The target is an HTH arsR-type domain-containing protein from Entotheonella.

Target sequence: MKPIVDLIETETLPRYSDAFKALGHPARLQIFFFLVTKGAEGGNVSEIKAHVGIPDSTLSHHLETLRHAQLLHSDKQQQWIYYRVNVEMTNDLVRLLTACC

Starting nanobody, numbered sequentially along the chain: QVQLQESGGGLVQAGGSLRLSCAASGSISRIINIGWYRQAPGKEREFVAGIFLGHLILYADSVKGRFTISRDNDTVYLQMNSLKPEDTAVYYCAADVPPEGSRYDLKRYWGQGTQVTVSS

Predicted starting complex, target first:
């Protein structure tokens, strides 16, 4: 069986690396798994803030970090922005981490 | 298109148990997420337990150790043990399915709900 590094093309490695860096923060892990439980409906900023005890200015930065790393999608519905887990990216990361096992 | 039917709700004394069922029909092979949510009067709907991304089981902190979710083909179960009055709510089953031809979107389908009442 080839090492996992050999299975990853040069173009995709930075994308996965960015995703892991984005998840490498306790607050971002809390946000991410909360949004997993929200499923297709996602969560707006108020809902996320209620479940993660961090300042508004910091929360906005964390959400943008996760979105830029393609771990979240955002959807603007008139007065609210909703965040949802990117299922395809998340499944890709799971497949990557479990390919050796 | 998925249709969900909950059953198994009822009245139970504190400390008792109930087992909820959610029968799914339609495009059930395409379900990505399926789980249980509840809403008590005057409160917002909250997550209880779910099977996500095909295999990841998560529980709300308030029910860990007391509730167990499981799936048998087209039916998802919630075994609720050591019930407390604060577990009183309407329990809803929900499933997320990608629309036909979509890789990035999910659509959520809800059941009608089943009432669980825990008396002290």
């Amino acid at each position: 069986m080839k090492p996992i590094v050999d299975l990853i093309e040069t173009e995709t490695l930075p994308r996965y690396s960015d995703a892991f860096k984005a998840l490498g923060h306790p607050a971002r892990l809390q946000i991410f798994f909360f949004l997993v439980t929200k499923g297709a409906e996602g969560g707006n900023v108020s809902e996320i803030k209620a479940h993660v005890g961090i300042p508004d200015s910091t929360l906005s930065h964390h959400l943008e970090t996760l979105r830029h790393a393609q771990l979240l999608h955002s959807d603007k519905q008139q007065q609210w922005i909703y965040y949802r887990v990117n299922v395809e990216m998340t499944n890709d990361l799971v497949r990557l981490l479990t390919a050796c096992c | 298109q998925v249709q969900l039917q909950e059953s198994g709700g009822g009245l139970v004394q504190a400390g008792g148990s109930l087992r909820l069922s959610c029968a799914a029909s339609g495009s059930i092979s395409r379900i990505i997420n399926i789980g249980w949510y509840r809403q008590a009067p005057g409160k917002e709907r909250e997550f209880v337990a779910g099977i996500f991304l095909g295999h990841l089981i998560l529980y709300a902190d308030s029910v860990k150790g007391r509730f167990t979710i499981s799936r048998d083909n087209d039916t998802v179960y919630l075994q609720m043990n050591s019930l407390k009055p604060e577990d009183t709510a309407v329990y809803y089953c929900a499933a997320d399915v990608p629309p036909e031809g979509s890789r990035y979107d999910l659509k959520r389908y809800w059941g009608q709900g089943t009432q669980v009442t825990v008396s002290s």

All structures and binding outcomes here were computed, and none was measured.

The first variant combined L58T, D96Y and R108N. The binder's Leu58, in CDR2, had rested on target Val36. In CDR3, Asp96 had lain against target Gly39 and Ala40, hydrogen-bonding to the Ala40 backbone, and Arg108 against Glu41. The prediction classed this variant as strongly affinity-reducing. It had no reliable docked position, and any of the three substitutions could have been responsible.

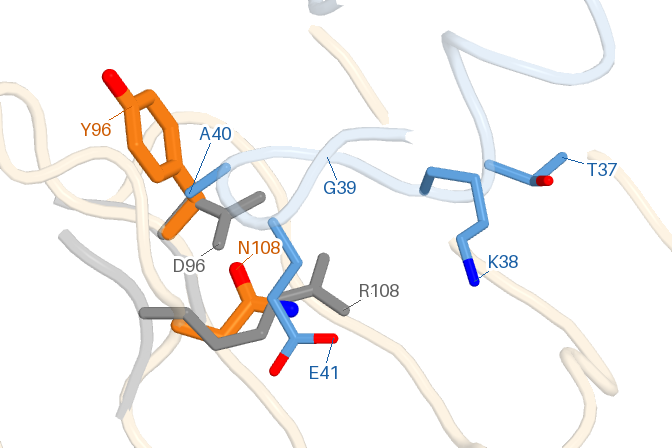
D96Y and R108N overlaid on the parent's pose near target Thr37 to Glu41, with old side chains gray, new ones orange and target residues blue. Each close-up shows one of several predicted models, with close polar atoms joined by dashes; a bond that most other predictions lack is treated as absent in the text.

F52E replaced a CDR2 ring that had covered target Val36 and Thr37. Basically, it pushed predicted binding far downward. No convincing complex emerged, probably because a charged carboxylate is costly to bury against a largely nonpolar stretch of helix.

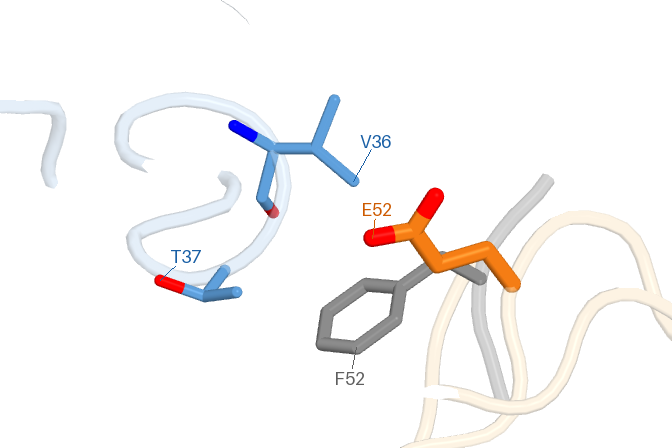
F52E overlaid on the parent's pose beside target Val36 and Thr37.

The binder was next changed by D96Y alone, at the aspartate bonded to the target's Ala40 backbone. What followed for predicted binding was severe impairment. The binder's placement became uncertain, suggesting that tyrosine was too bulky for this loop or could not replace the hydrogen bond.

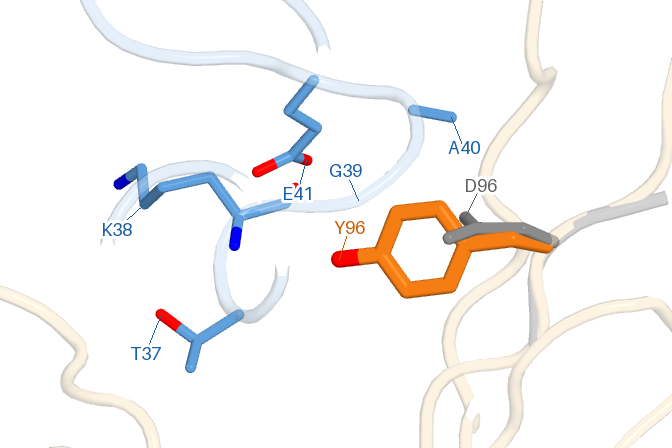
D96Y overlaid on the parent's pose near target Gly39, Ala40 and Glu41.

L53V, L58I and R108N altered the residues touching target Val87, Val36 and Glu41, respectively. The computed verdict was a large loss of affinity. Without a dependable structure, the cause stayed open, though removing arginine's positive charge beside a glutamate was one candidate.

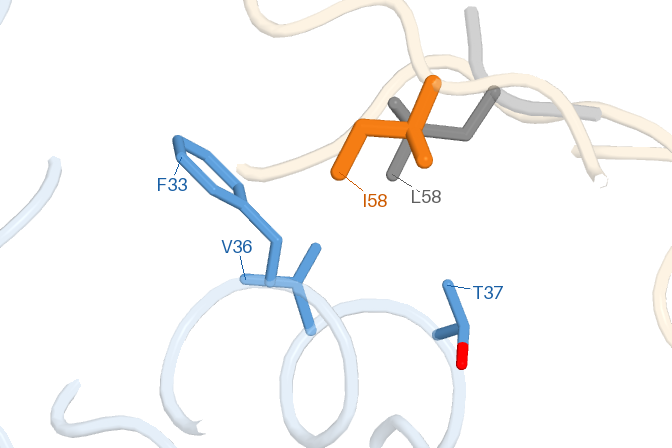
L58I beside target Phe33, Val36 and Thr37.

L53V on its own shortened the CDR2 leucine that met target Val87. It moved predicted binding essentially nowhere. The valine settled against target Thr90 and Asn91 instead, apparently trading one modest contact for another, so this substitution alone did not explain the previous result. The parent sequence was kept.

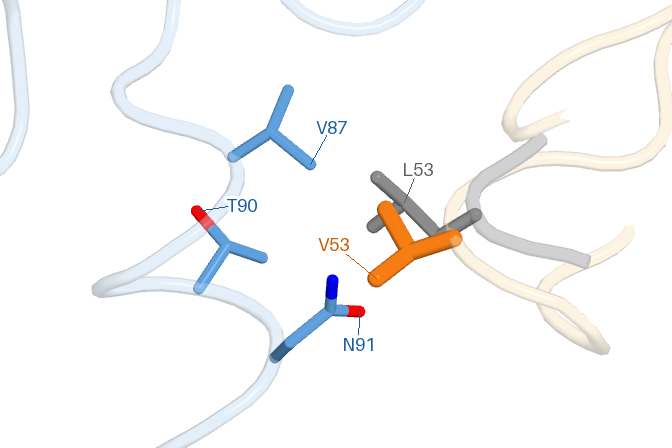
L53V with target Val87, Thr90 and Asn91.

D96H put histidine in place of the aspartate at target Gly39 and Ala40. The expected consequence was much weaker binding, with no well-defined complex. A second ring had now fared poorly here, hinting that the loop preferred a compact hydrogen-bond acceptor.

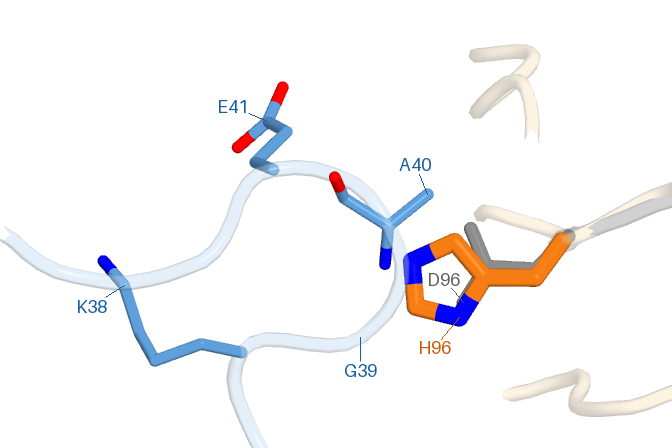
D96H overlaid on the parent's pose near target Lys38 to Glu41.

I32F, L53R and R108L came together. The binder's Ile32, in CDR1, had grazed target Val87, Leu53 had pressed against that valine, and Arg108 had met Glu41. The modelled effect was heavily affinity-reducing, and the docking was unreliable. Putting charge beside a valine while removing it beside a glutamate may have been a double mismatch.

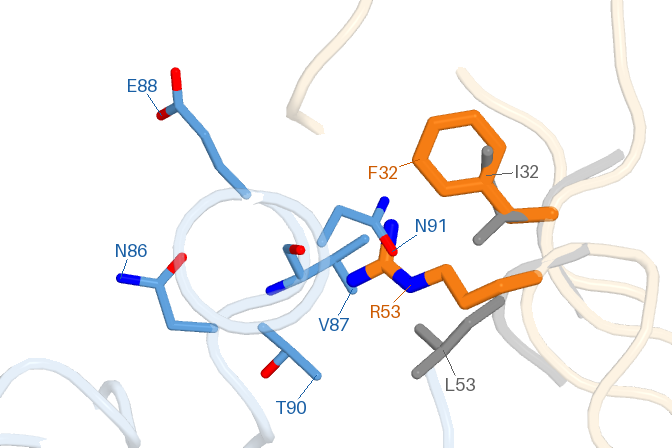
L53R and I32F overlaid on the parent's pose near target Val87, Glu88, Thr90 and Asn91.

Another variant carried F52D, Y104N and R108Y. The binder's Phe52 had covered target Val36 and Thr37, Tyr104 in CDR3 had brushed His73, Arg84 and Glu88, and Arg108 had touched Glu41. Predicted binding dropped steeply, leaving no trustworthy pose. The acid at position 52 recalled F52E, although the other substitutions could also have contributed.

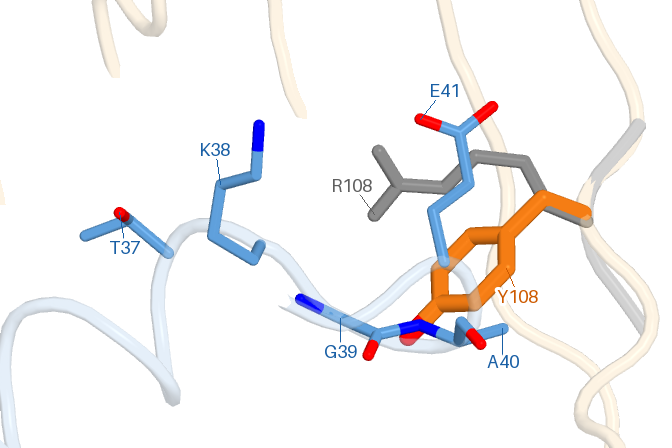
R108Y overlaid on the parent's pose near target Thr37 to Glu41.

The binder was then changed by L53F, at the leucine resting on target Val87. What followed for predicted binding was clear enhancement. The ring reached target Val85, Val87, Thr90 and Asn91, probably filling space that leucine and valine had left open. The binder's His55 also gained contact with target Val94 and Thr98, and Leu106 with Val87, while Asp96 and Trp110 lost some packing against target Ala40 and Glu41. This variant became the parent sequence.

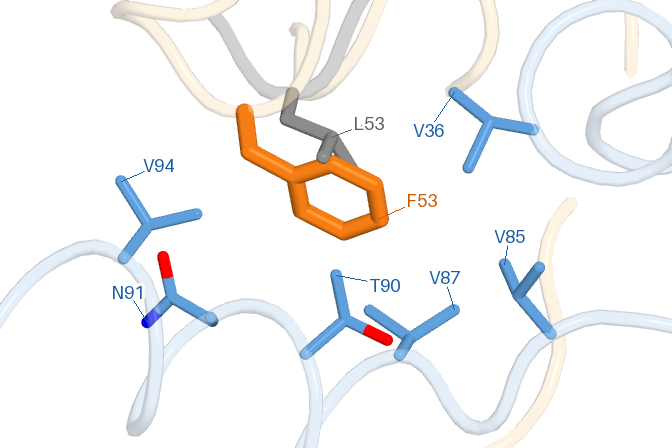
L53F among target Val36, Val85, Val87, Thr90, Asn91 and Val94.

I28T changed a CDR1 residue that had no lasting contact with the target. The prediction classed it as affinity-neutral. Threonine stayed clear of the target too, which likely explained the indifference, and the substitution was not retained.

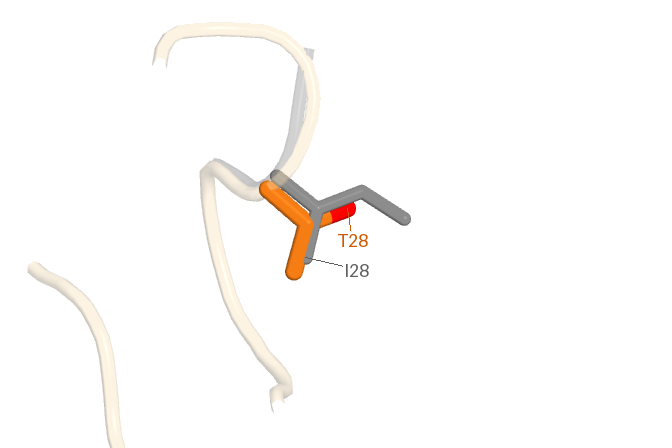
I28T, with no target residue close enough to draw.

F52Y, H55Y and R108K modified the residues lying on target Val36 and Thr37, on Val94 and Thr98, and on Glu41, respectively. Together they drove predicted binding sharply down. No credible complex was available to show why. Each substitution kept a ring or a charge, so broad chemical similarity seemed insufficient at one or more of these sites.

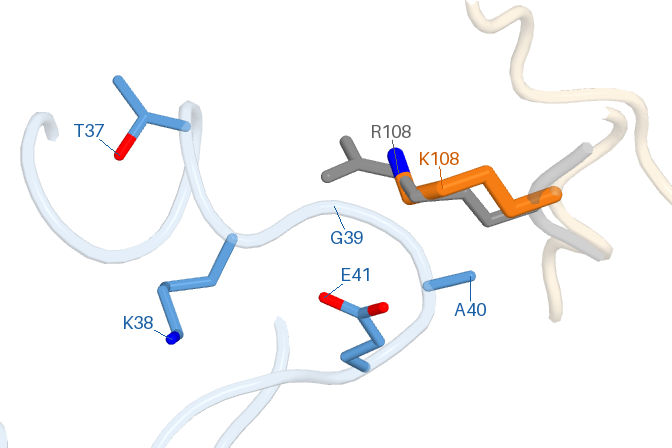
R108K near target Thr37 to Glu41.

Next came I32L, H55R and P98I. The binder's His55 had leaned on target Val94 and Thr98, while its Ile32 and CDR3 Pro98 had no persistent target contacts. The computed result was plainly stronger binding, and all three entered the parent sequence.

Arg55 kept the contact with target Val94 and hydrogen-bonded to Thr98. The binder's Leu32 just reached target Val87 and Asn91, and its Ile98 stayed off the target. Elsewhere, Arg108 gained a hydrogen bond to the target's Thr37 backbone, and Trp110 regained its packing on Glu41. Small adjustments across the interface may have added up, but no single substitution could be credited.

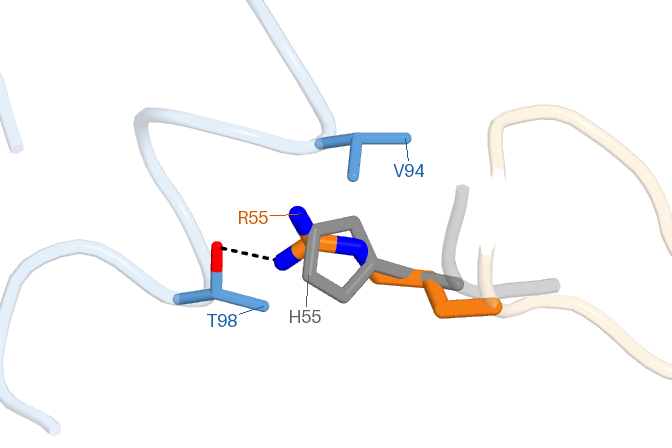
H55R beside target Val94 and Thr98.

F52A, D96Q and R103H replaced the ring on target Val36 and Thr37, the aspartate bonded to the Ala40 backbone, and a CDR3 arginine then only skimming Glu88. The predicted classification was strongly affinity-reducing, with no settled binding position. Lost nonpolar surface and a disturbed backbone bond were both plausible causes.

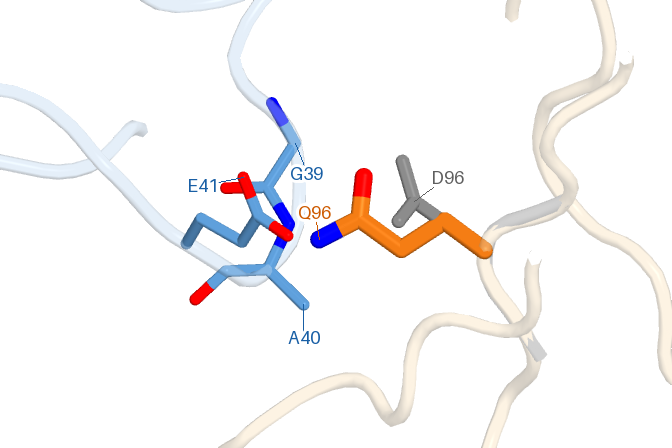
D96Q overlaid on the parent's pose near target Gly39, Ala40 and Glu41.

F53L restored leucine where the parent's phenylalanine touched target Val36, Val87, Thr90 and Asn91. Basically, it sent predicted binding a long way down. Leucine reached only Thr90, and the hydrogen bonds from Arg55 to target Thr98 and from Arg108 to target Thr37 disappeared. The ring therefore seemed to steady the wider interface as well as fill its own site.

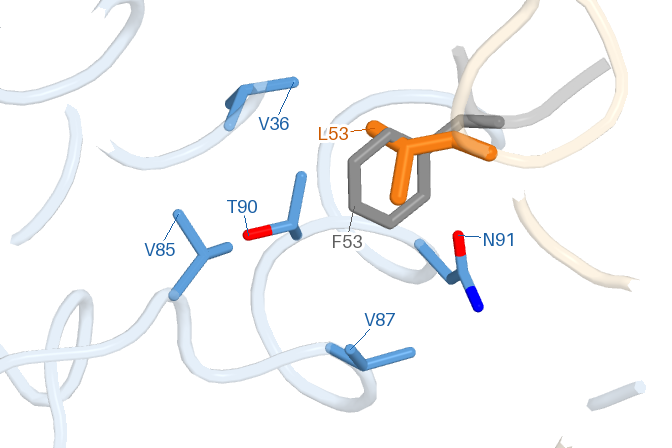
F53L among target Val36, Val85, Val87, Thr90 and Asn91.

The binder was changed by R55H, at the arginine touching target Val94 and bonded to Thr98. No net effect on binding was predicted. Histidine kept the Val94 contact without the hydrogen bond, suggesting that the bond was worth little and that H55R alone had not produced the earlier gain. The parent sequence retained arginine.

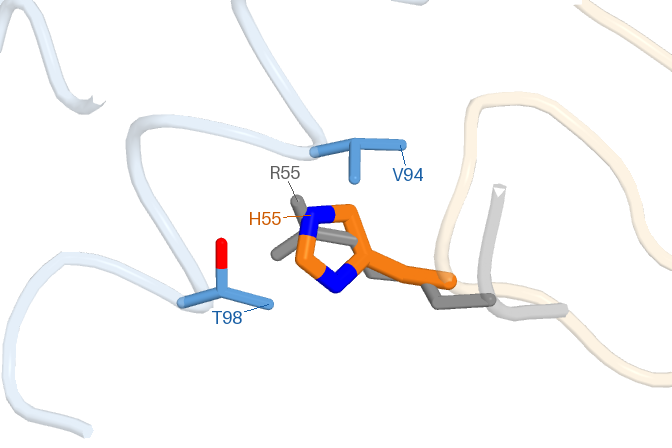
R55H beside target Val94 and Thr98.

F53A, L58V and L106N shrank three hydrophobic side chains. The binder's Phe53 had spanned target Val36, Val87, Thr90 and Asn91, Leu58 now lay on Phe33, and Leu106 in CDR3 had bridged Ala40 and Val87. The modelled outcome was a major loss of affinity. No firm pose remained, probably because so much nonpolar packing was removed at once.

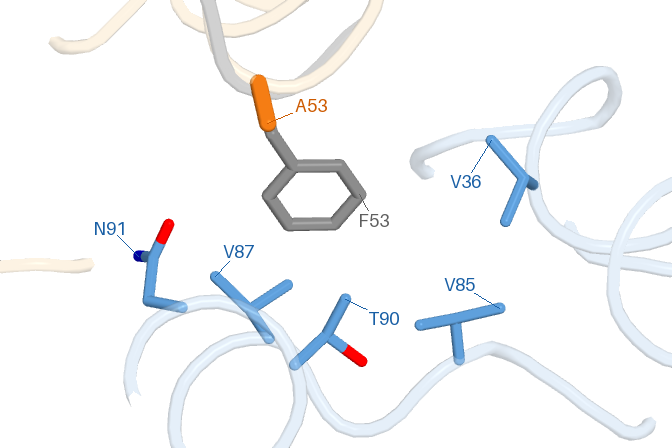
F53A overlaid on the parent's pose near target Val36, Val85, Val87, Thr90 and Asn91.

I28T and S29D in CDR1 were combined with G54R in CDR2, all at positions without stable target contacts. They pushed predicted binding clearly upward, and all three were carried forward. None of the new residues engaged the target steadily either, so the contacts did not explain the gain. I28T alone had been neutral in an earlier parent.

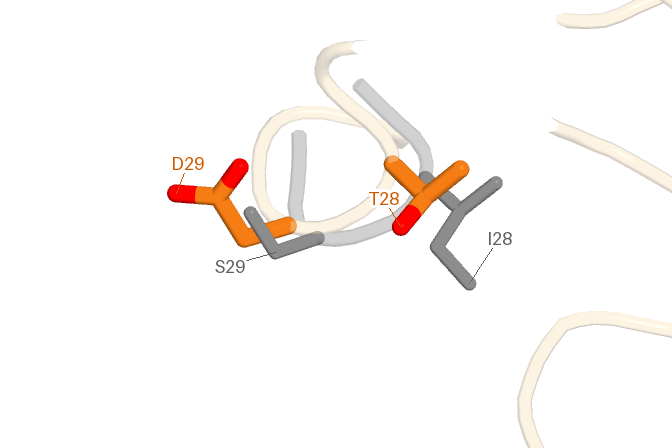
I28T and S29D, with no target residue close enough to draw.

That variant was the best overall, carrying I28T, S29D, I32L, L53F, G54R, H55R and P98I. It was predicted to bind far better than the starting nanobody, through a confidently modelled interface.

Final sequence: QVQLQESGGGLVQAGGSLRLSCAASGSTDRILNIGWYRQAPGKEREFVAGIFFRRLILYADSVKGRFTISRDNDTVYLQMNSLKPEDTAVYYCAADVIPEGSRYDLKRYWGQGTQVTVSS

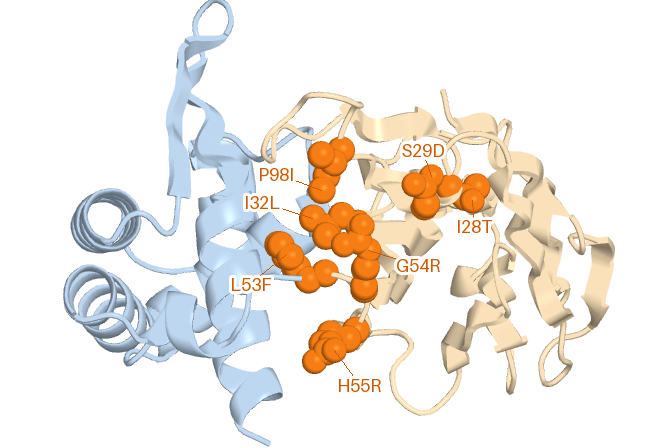
The final complex, with the target pale blue, the binder pale orange and side chains that differ from the start as orange spheres.

For this target, the predictions favor hydrophobic CDR2 side chains against the helices. The best-supported choices are phenylalanine at binder position 52, over target Val36 and Thr37, and at 53, against Val87, Thr90 and Asn91. Leucines at 56 and 58 cover target Phe33, and Leu106 spans Ala40 and Val87, though none was tested alone. Position 55 accepts arginine or histidine over target Val94.

Around the target's loop, the predictions favor Asp96 for its bond to the Ala40 backbone. The binder's Arg108 and framework Tyr37 bond to the target's Thr37 backbone, Trp110 bonds to Glu41, and Arg103 forms a salt bridge with Glu88. Keeping Arg108 looks prudent, since every variant replacing it fared much worse in prediction, although always alongside other substitutions. The clearest things to avoid are an acid at binder position 52, a smaller side chain in place of Phe53, and a bulky ring at 96.